Interviewer: The target is a MarR-type helix-turn-helix protein from Lactobacillaceae, possibly just one domain. Where does this antibody Fv sit on it?

Designer: Across a helical surface and neighbouring strands and loops. All structures and binding effects here come from computation, not measurement.

Interviewer: The target sequence is: MTHHFYETCAYFTAARYMRTVEGLATQTFQPTGMKPAYSYIMLALEDRHPQTVTDLATTLGYDRSSIYRMVQRLEQRGLVRLYPVGKSATVDLLPNSAAFLKTANQCLSAWGQLTDAKLGPDKAAMTRLLTTNNAKLRS

The starting Fv is: VH: EVQLVESGGGLVQPGGSLRLSCAASGFTFSDYDMNWVRQAPGKGLEWVSWIFLLGNWKYYADSVKGRFTISRDNAKNSLSLQMNSLRDEDTAVYYCARDNDDSSGGHADVWGQGTTVTVSS VL: DIQMTQSPSSVSASVGDRVTITCRASQGIKNELAWYQQKPGKAPKFLIYAASNLQSGVPSRFSGSGSGTDFTLTISSLQPEDFATYYCLQSYTGRDTFGGGTKVEIK

The predicted pose of the binder on its target:
Amino acid sequence: MTHHFYETCAYFTAARYMRTVEGLATQTFQPTGMKPAYSYIMLALEDRHPQTVTDLATTLGYDRSSIYRMVQRLEQRGLVRLYPVGKSATVDLLPNSAAFLKTANQCLSAWGQLTDAKLGPDKAAMTRLLTTNNAKLRS
Amino acid sequence: EVQLVESGGGLVQPGGSLRLSCAASGFTFSDYDMNWVRQAPGKGLEWVSWIFLLGNWKYYADSVKGRFTISRDNAKNSLSLQMNSLRDEDTAVYYCARDNDDSSGGHADVWGQGTTVTVSS
Amino acid sequence: DIQMTQSPSSVSASVGDRVTITCRASQGIKNELAWYQQKPGKAPKFLIYAASNLQSGVPSRFSGSGSGTDFTLTISSLQPEDFATYYCLQSYTGRDTFGGGTKVEIK
Repeated sequence: MTHHFYETCAYFTAARYMRTVEGLATQTFQPTGMKPAYSYIMLALEDRHPQTVTDLATTLGYDRSSIYRMVQRLEQRGLVRLYPVGKSATVDLLPNSAAFLKTANQCLSAWGQLTDAKLGPDKAAMTRLLTTNNAKLRS
Repeated sequence: EVQLVESGGGLVQPGGSLRLSCAASGFTFSDYDMNWVRQAPGKGLEWVSWIFLLGNWKYYADSVKGRFTISRDNAKNSLSLQMNSLRDEDTAVYYCARDNDDSSGGHADVWGQGTTVTVSS
Repeated sequence: DIQMTQSPSSVSASVGDRVTITCRASQGIKNELAWYQQKPGKAPKFLIYAASNLQSGVPSRFSGSGSGTDFTLTISSLQPEDFATYYCLQSYTGRDTFGGGTKVEIK
């Protein structure tokens, strides 16, 4: 008996792709000295700060506790300030983040160029489908 | 099914102590802030205390500050309220409530059935 | 702390009536107001968050409105199961404050 999930199962194909992408992204974002997830948190804060851990979690697709722990790590590096406002955990950029953000933006650009080259015109269709299908699964 | 079950209520004399517990099930407890809310007989609702999902931030109503301590054990899915120096006015049903912290503000969205504390000579 | 003044304290109404309950905050709280329903001997039931958003499973006859300091809960056509006490709650400061409650009774 031969199974067909290798190329057709939504869970397996996504998981295999993510393992490959994570390896490549980790190499590409190495100049930041942190895993790629930290760059995306910092880039989201560059787009809008201050914002809450809840806002970051919603935007980036993480639970609150995962974002909170990663933000604590960024605070330990002197990149952000984490403080309470009422019941909200609020995150703001510190001036020392400028060098990290410059490096993170360079890594993001290099990542975009690498994936453009390797995926070609399929990249745009794939990212659009991932975004819309993720929204369908969350509803 | 999301559930919160309070326990530990009872009769206690003024100046005494009690420890309330709340057992959580049906959701990832460590992802939610938690509240204690009380209701004296024939009276309205009074917020008592709040605790952050990691347990490191806490707030108290002025009426209980210094006497009550909220805590949580995320490994056991439990919330606690240590009540010391109890007074007659602490007599109430005590509710454990899950805080739904979305971008439009946190609100207690799931409540337990309550446990009754009676402070009487 | 922010004081929440809820009115009326009670209202007598018949099935089918439109019922309106108000809350006024002692300072601006934007839209950070929730509404709860409580029946005797039961825990409160969450109805409305962010002043106007219905919680899942709440009948559409319930609606909320307002922002700033003045807020309203409306039941468009009262049903037998709606006889209860209703509370507003502000969560703007993190030190939550309930209104005094409004008891909706059968006429």

Numbering is sequential along each chain. Antibody residues are marked heavy or light, and the rest are the target's.

Heavy Trp50 rests against Lys87. Is the antibody a worse binder after heavy W50Y?

Designer: No, it is predicted to bind better and becomes the current lead. Tyrosine keeps that contact, while heavy Phe52 shifts from Tyr68 to Pro84 and Lys87, and heavy Leu53 reaches Tyr68. The smaller ring may let its neighbours resettle.

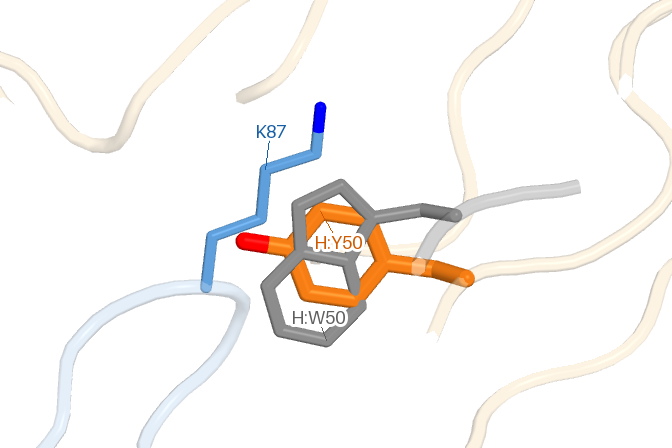
Heavy W50Y beside target Lys87, with the old side chain gray, the new one orange and the target blue. These views use one predicted model apiece and draw its polar contacts as dashes; the text follows the consensus of the predictions, so the two can differ.

Interviewer: Heavy Leu53 contacts Arg64, Ser65 and Tyr68, and heavy Tyr59 hydrogen-bonds to the Gly86 backbone. What is the net effect of heavy L53Y+Y59D?

Designer: A large predicted loss, with no reliable pose. Crowding or a lost hydrogen bond could be responsible.

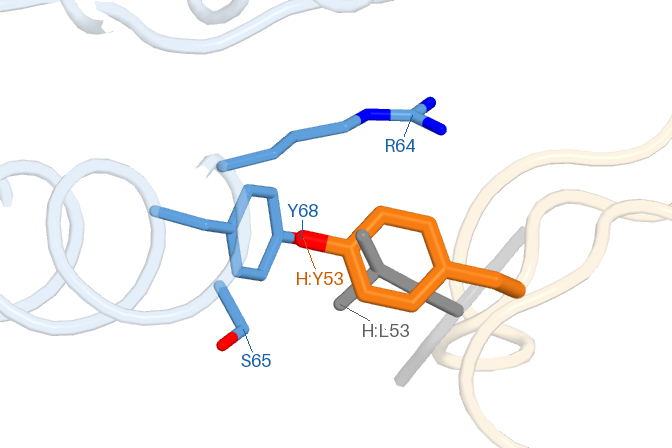
Heavy L53Y beside target Arg64, Ser65 and Tyr68.

Interviewer: Heavy Leu54 lies against Tyr68, and heavy Gly106 grazes Lys87. Is the heavy L54G+G106H mutant stronger or weaker than the current lead?

Designer: Stronger in the model, so it takes over. Histidine packs against Lys87, the new glycine only skims Tyr68, and heavy Phe52 moves to Tyr68 and Ala89. Either the added packing or the freed space may help.

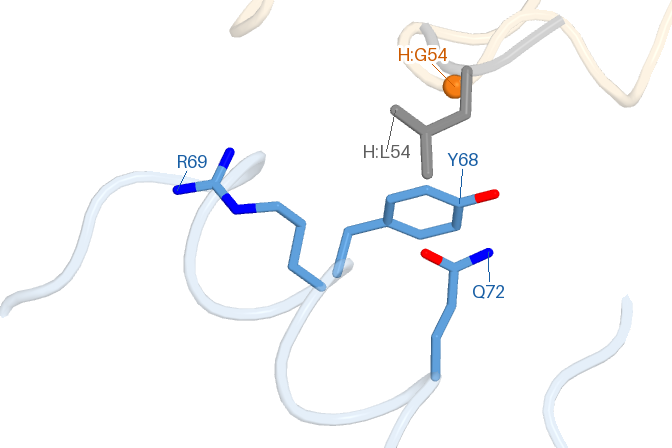
Heavy L54G near target Tyr68, Arg69 and Gln72.

Interviewer: Heavy Tyr32 brushes Arg64, while heavy Trp57 covers Leu82, Tyr83, Pro84 and Ala89. After heavy Y32D+W57M, how well does it bind?

Designer: Probably less well, by prediction. Both positions keep their contacts, and methionine gains Tyr68 as heavy Phe52 leaves it. A flexible chain may cover the strands less effectively than a broad ring, though the aspartate could also matter.

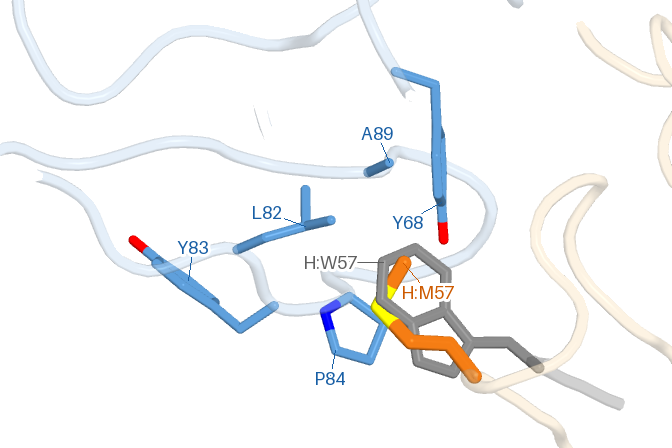
Heavy W57M with target Tyr68, Leu82, Tyr83, Pro84 and Ala89.

Interviewer: Heavy Asp33 forms a salt bridge with Arg64, and heavy Leu53 touches Arg64 and Tyr68. Does heavy D33E+L53K bind worse?

Designer: Yes, it is predicted to be far worse, and its placement is uncertain. Lysine may repel Arg64, or the longer acid may fit poorly.

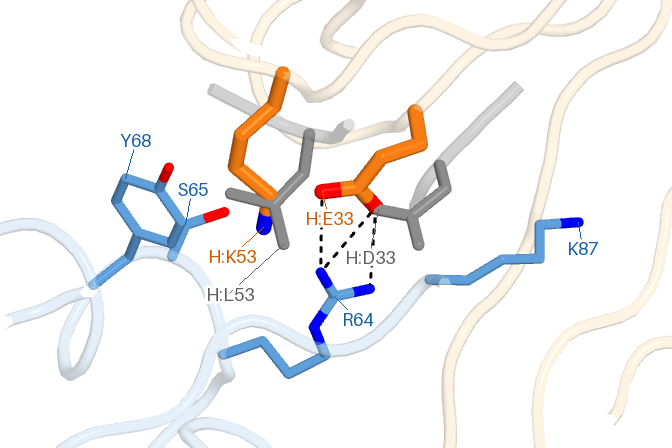
Heavy D33E+L53K with target Arg64, Ser65, Tyr68 and Lys87.

Interviewer: Heavy Ser30 just reaches Ser65, and heavy Tyr50 leans on Lys87. What does heavy S30D+Y50W do overall?

Designer: It gives a computed gain, and both substitutions carry forward. Aspartate forms a salt bridge with Arg69, and the restored tryptophan still meets Lys87. The bridge is a tempting explanation, but this pair cannot establish it.

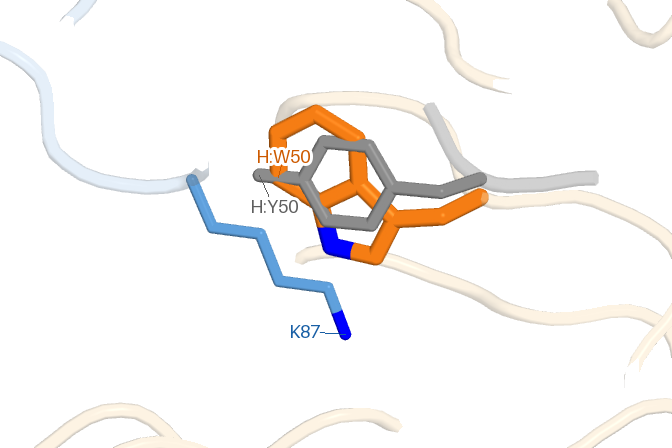
Heavy Y50W beside target Lys87.

Interviewer: Heavy Asn56 lightly touches Tyr68, as light Gly94 does Lys87. Is heavy N56G + light G94A stronger or weaker?

Designer: Neither; predicted binding is about equal, so the current lead stays. The glycine has no lasting contact, and alanine only grazes Gly86 and Lys87. Such marginal contacts probably contribute little.

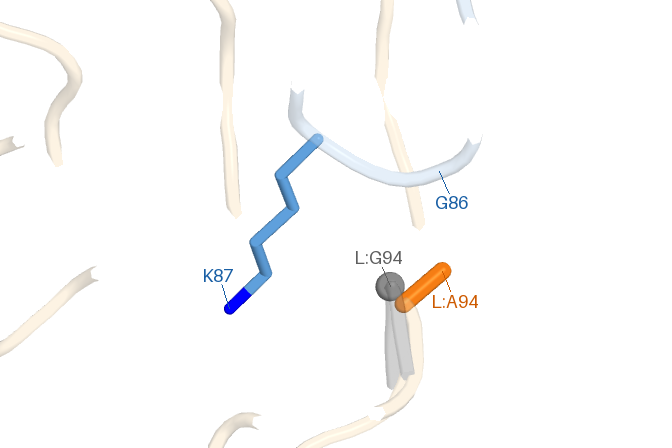
Light G94A near target Gly86 and Lys87.

Interviewer: Heavy Asp101 hydrogen-bonds to Thr54 and pairs with Arg64, which heavy Leu53 also touches. How does heavy L53D+D101S fare?

Designer: It is expected to bind far less well, and no dependable pose emerges. Removing a salt bridge while putting charge at a hydrophobic contact plausibly disrupts the fit around Arg64.

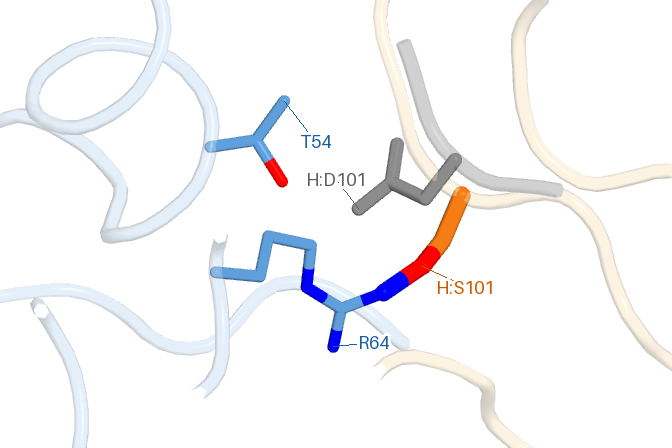
Heavy D101S beside target Thr54 and Arg64.

Interviewer: Heavy Asp33 pairs with Arg64, and heavy Phe52 sits against Tyr68 and Ala89. Is heavy D33W+F52Q worse than the current lead?

Designer: Yes, far worse in the prediction, with no trustworthy structure. It gives up both an acid and an aromatic ring, and either could be costly.

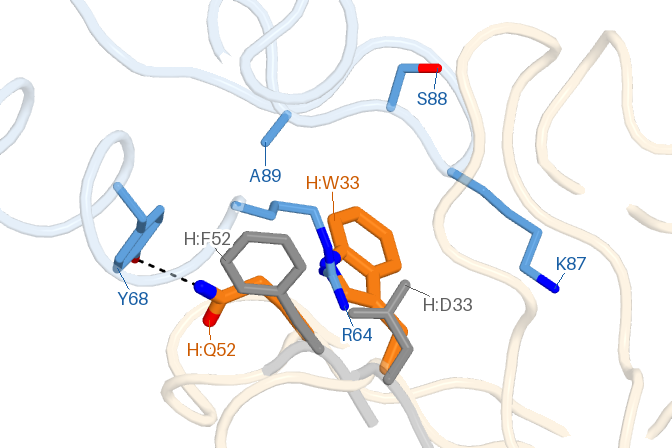
Heavy D33W+F52Q with target Arg64, Tyr68 and Ala89.

Interviewer: Heavy W50D+F52I replaces the ring against Lys87 and the one against Tyr68 and Ala89. What is the net effect?

Designer: A large loss in modelled binding. The contacts cannot be placed confidently, but smaller side chains may leave gaps.

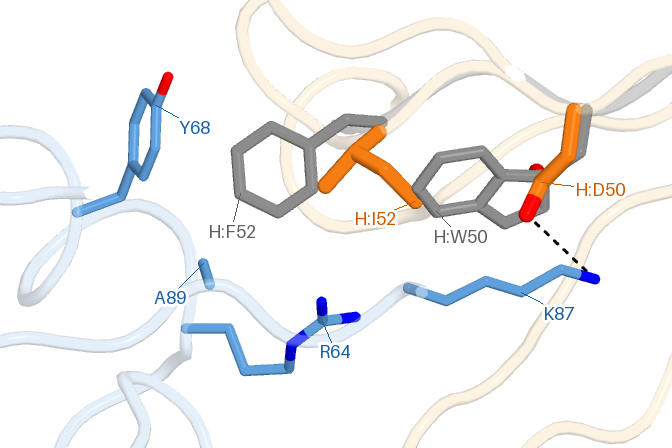
Heavy W50D+F52I with target Arg64, Tyr68, Lys87 and Ala89.

Interviewer: Heavy L53F+W57R changes the leucine on Arg64 and Tyr68 and the tryptophan across the strands. Stronger or weaker?

Designer: Weaker, as computed. Phenylalanine keeps the leucine's contacts and adds Ser65. Arginine retains Pro84 and hydrogen-bonds to the Gly86 and Ser88 backbones, but loses Leu82, Tyr83 and Ala89. That lost packing may contribute.

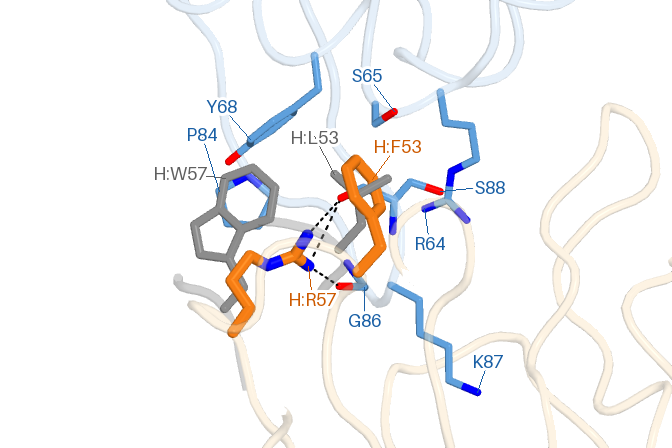
Heavy L53F+W57R with target Arg64, Tyr68, Pro84, Gly86 and Ser88.

Interviewer: Light Thr93 brushes Lys87. With the same leucine replaced, how well does heavy L53F + light T93S bind?

Designer: Probably less well than the current lead, the model says. Phenylalanine again adds Ser65, while the new serine makes no consistent contact. Two weaker mutants share the ring, suggesting it fits poorly, though neither isolates it.

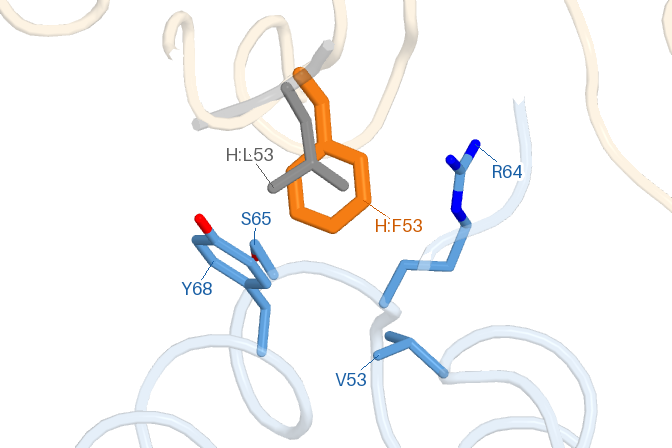
Heavy L53F with target Val53, Arg64, Ser65 and Tyr68.

Interviewer: Heavy Asp31 hydrogen-bonds to Arg64 and Ser65 close to Asp63, and heavy Asp99 pairs with Lys87. Is binding worse after heavy D31N+D99E?

Designer: No, it is predicted to improve, making this the current lead. Asparagine hydrogen-bonds to Asp63 and Ser65, while glutamate keeps the Lys87 salt bridge and adds packing. Relief of charge repulsion, longer reach or both could explain it.

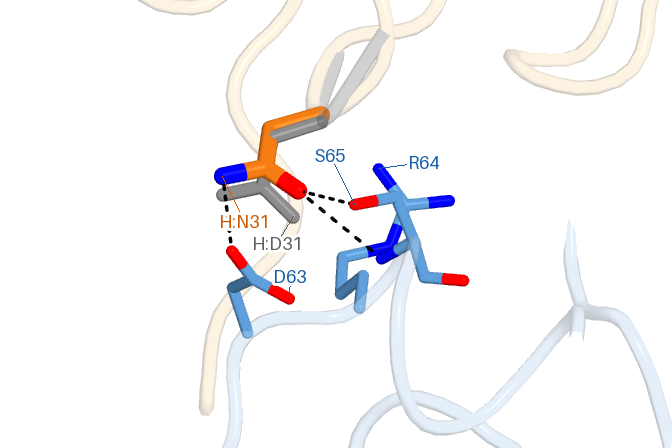
Heavy D31N beside target Asp63, Arg64 and Ser65.

Interviewer: Heavy D33Y alone replaces an acid paired with Arg64. What is its net effect?

Designer: A large predicted loss. Tyrosine only skims Thr54, Arg64 and Lys87. Heavy Asp101 also loses its Arg64 salt bridge, and heavy Leu53 leaves Tyr68. New hydrogen bonds to Arg64 from heavy Asn100 and the heavy Asp101 backbone apparently cannot replace the charge pairing.

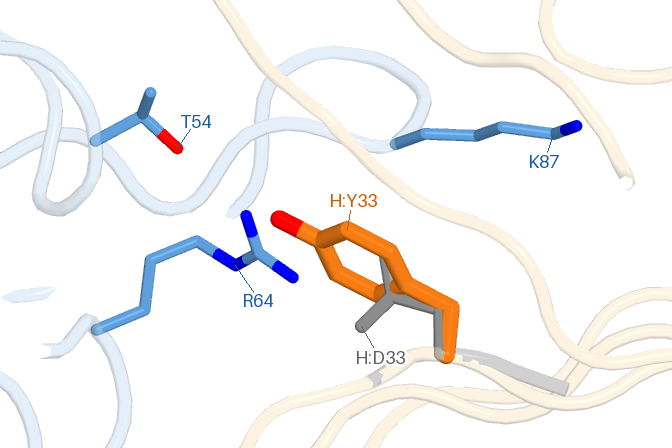
Heavy D33Y with target Thr54, Arg64 and Lys87.

Interviewer: Heavy Asp30 pairs with Arg69. Is heavy D30S stronger or weaker?

Designer: Neither; modelled binding is about the same, and the current lead stays. Serine gives up the bridge and just grazes Ser65. The bridge seems to add little here, perhaps because water competes for it, so the contacts leave the earlier heavy S30D+Y50W gain unexplained.

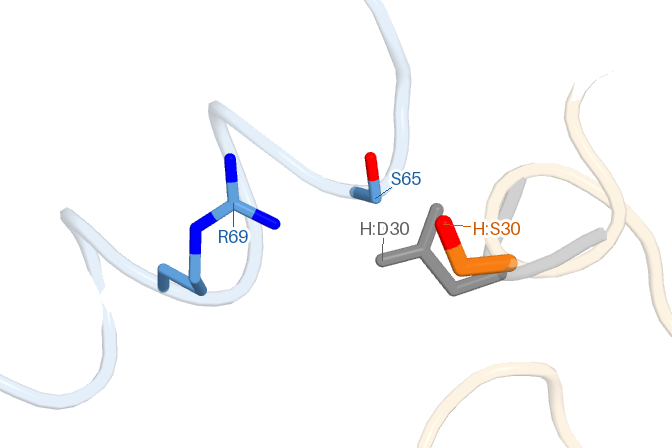
Heavy D30S near target Ser65 and Arg69.

Interviewer: Which design ranks highest overall?

Designer: The one carrying heavy S30D+D31N+L54G+D99E+G106H, with heavy Trp50 as at the start. It is predicted to bind far better than the starting Fv, with a confidently modelled interface.

Its sequence is: VH: EVQLVESGGGLVQPGGSLRLSCAASGFTFDNYDMNWVRQAPGKGLEWVSWIFLGGNWKYYADSVKGRFTISRDNAKNSLSLQMNSLRDEDTAVYYCARENDDSSGHHADVWGQGTTVTVSS VL: DIQMTQSPSSVSASVGDRVTITCRASQGIKNELAWYQQKPGKAPKFLIYAASNLQSGVPSRFSGSGSGTDFTLTISSLQPEDFATYYCLQSYTGRDTFGGGTKVEIK

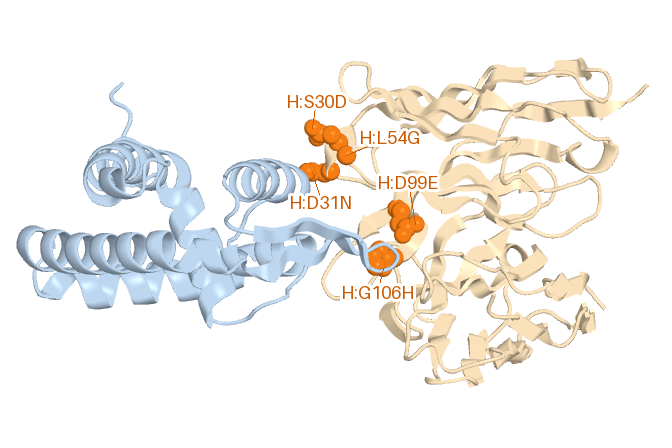
The final complex, with the target pale blue, the antibody pale orange and side chains that differ from the start as orange spheres.

Interviewer: What does this target want from a binder?

Designer: The predictions favor acids and close packing around Arg64 and Lys87. Arg64 pairs with heavy Asp33 and heavy Asp101. Lys87 pairs with heavy Glu99 and light Asp96, flanked by heavy His106 and an aromatic ring, tryptophan or tyrosine, at heavy 50.

They also favor heavy Phe52 and heavy Leu53 against Tyr68, heavy Trp57 across the strands, heavy Tyr59 at Gly86, a small residue at heavy 54 and neutral heavy Asn31 beside Asp63. Most of these preferences rest on paired substitutions, so they are tentative.

The clearest thing to avoid is replacing heavy Asp33 with a bulky ring. Mutants with a charge or ring at heavy 53, or without the aromatics at heavy 50, 52, 57 or 59, are also predicted to bind worse.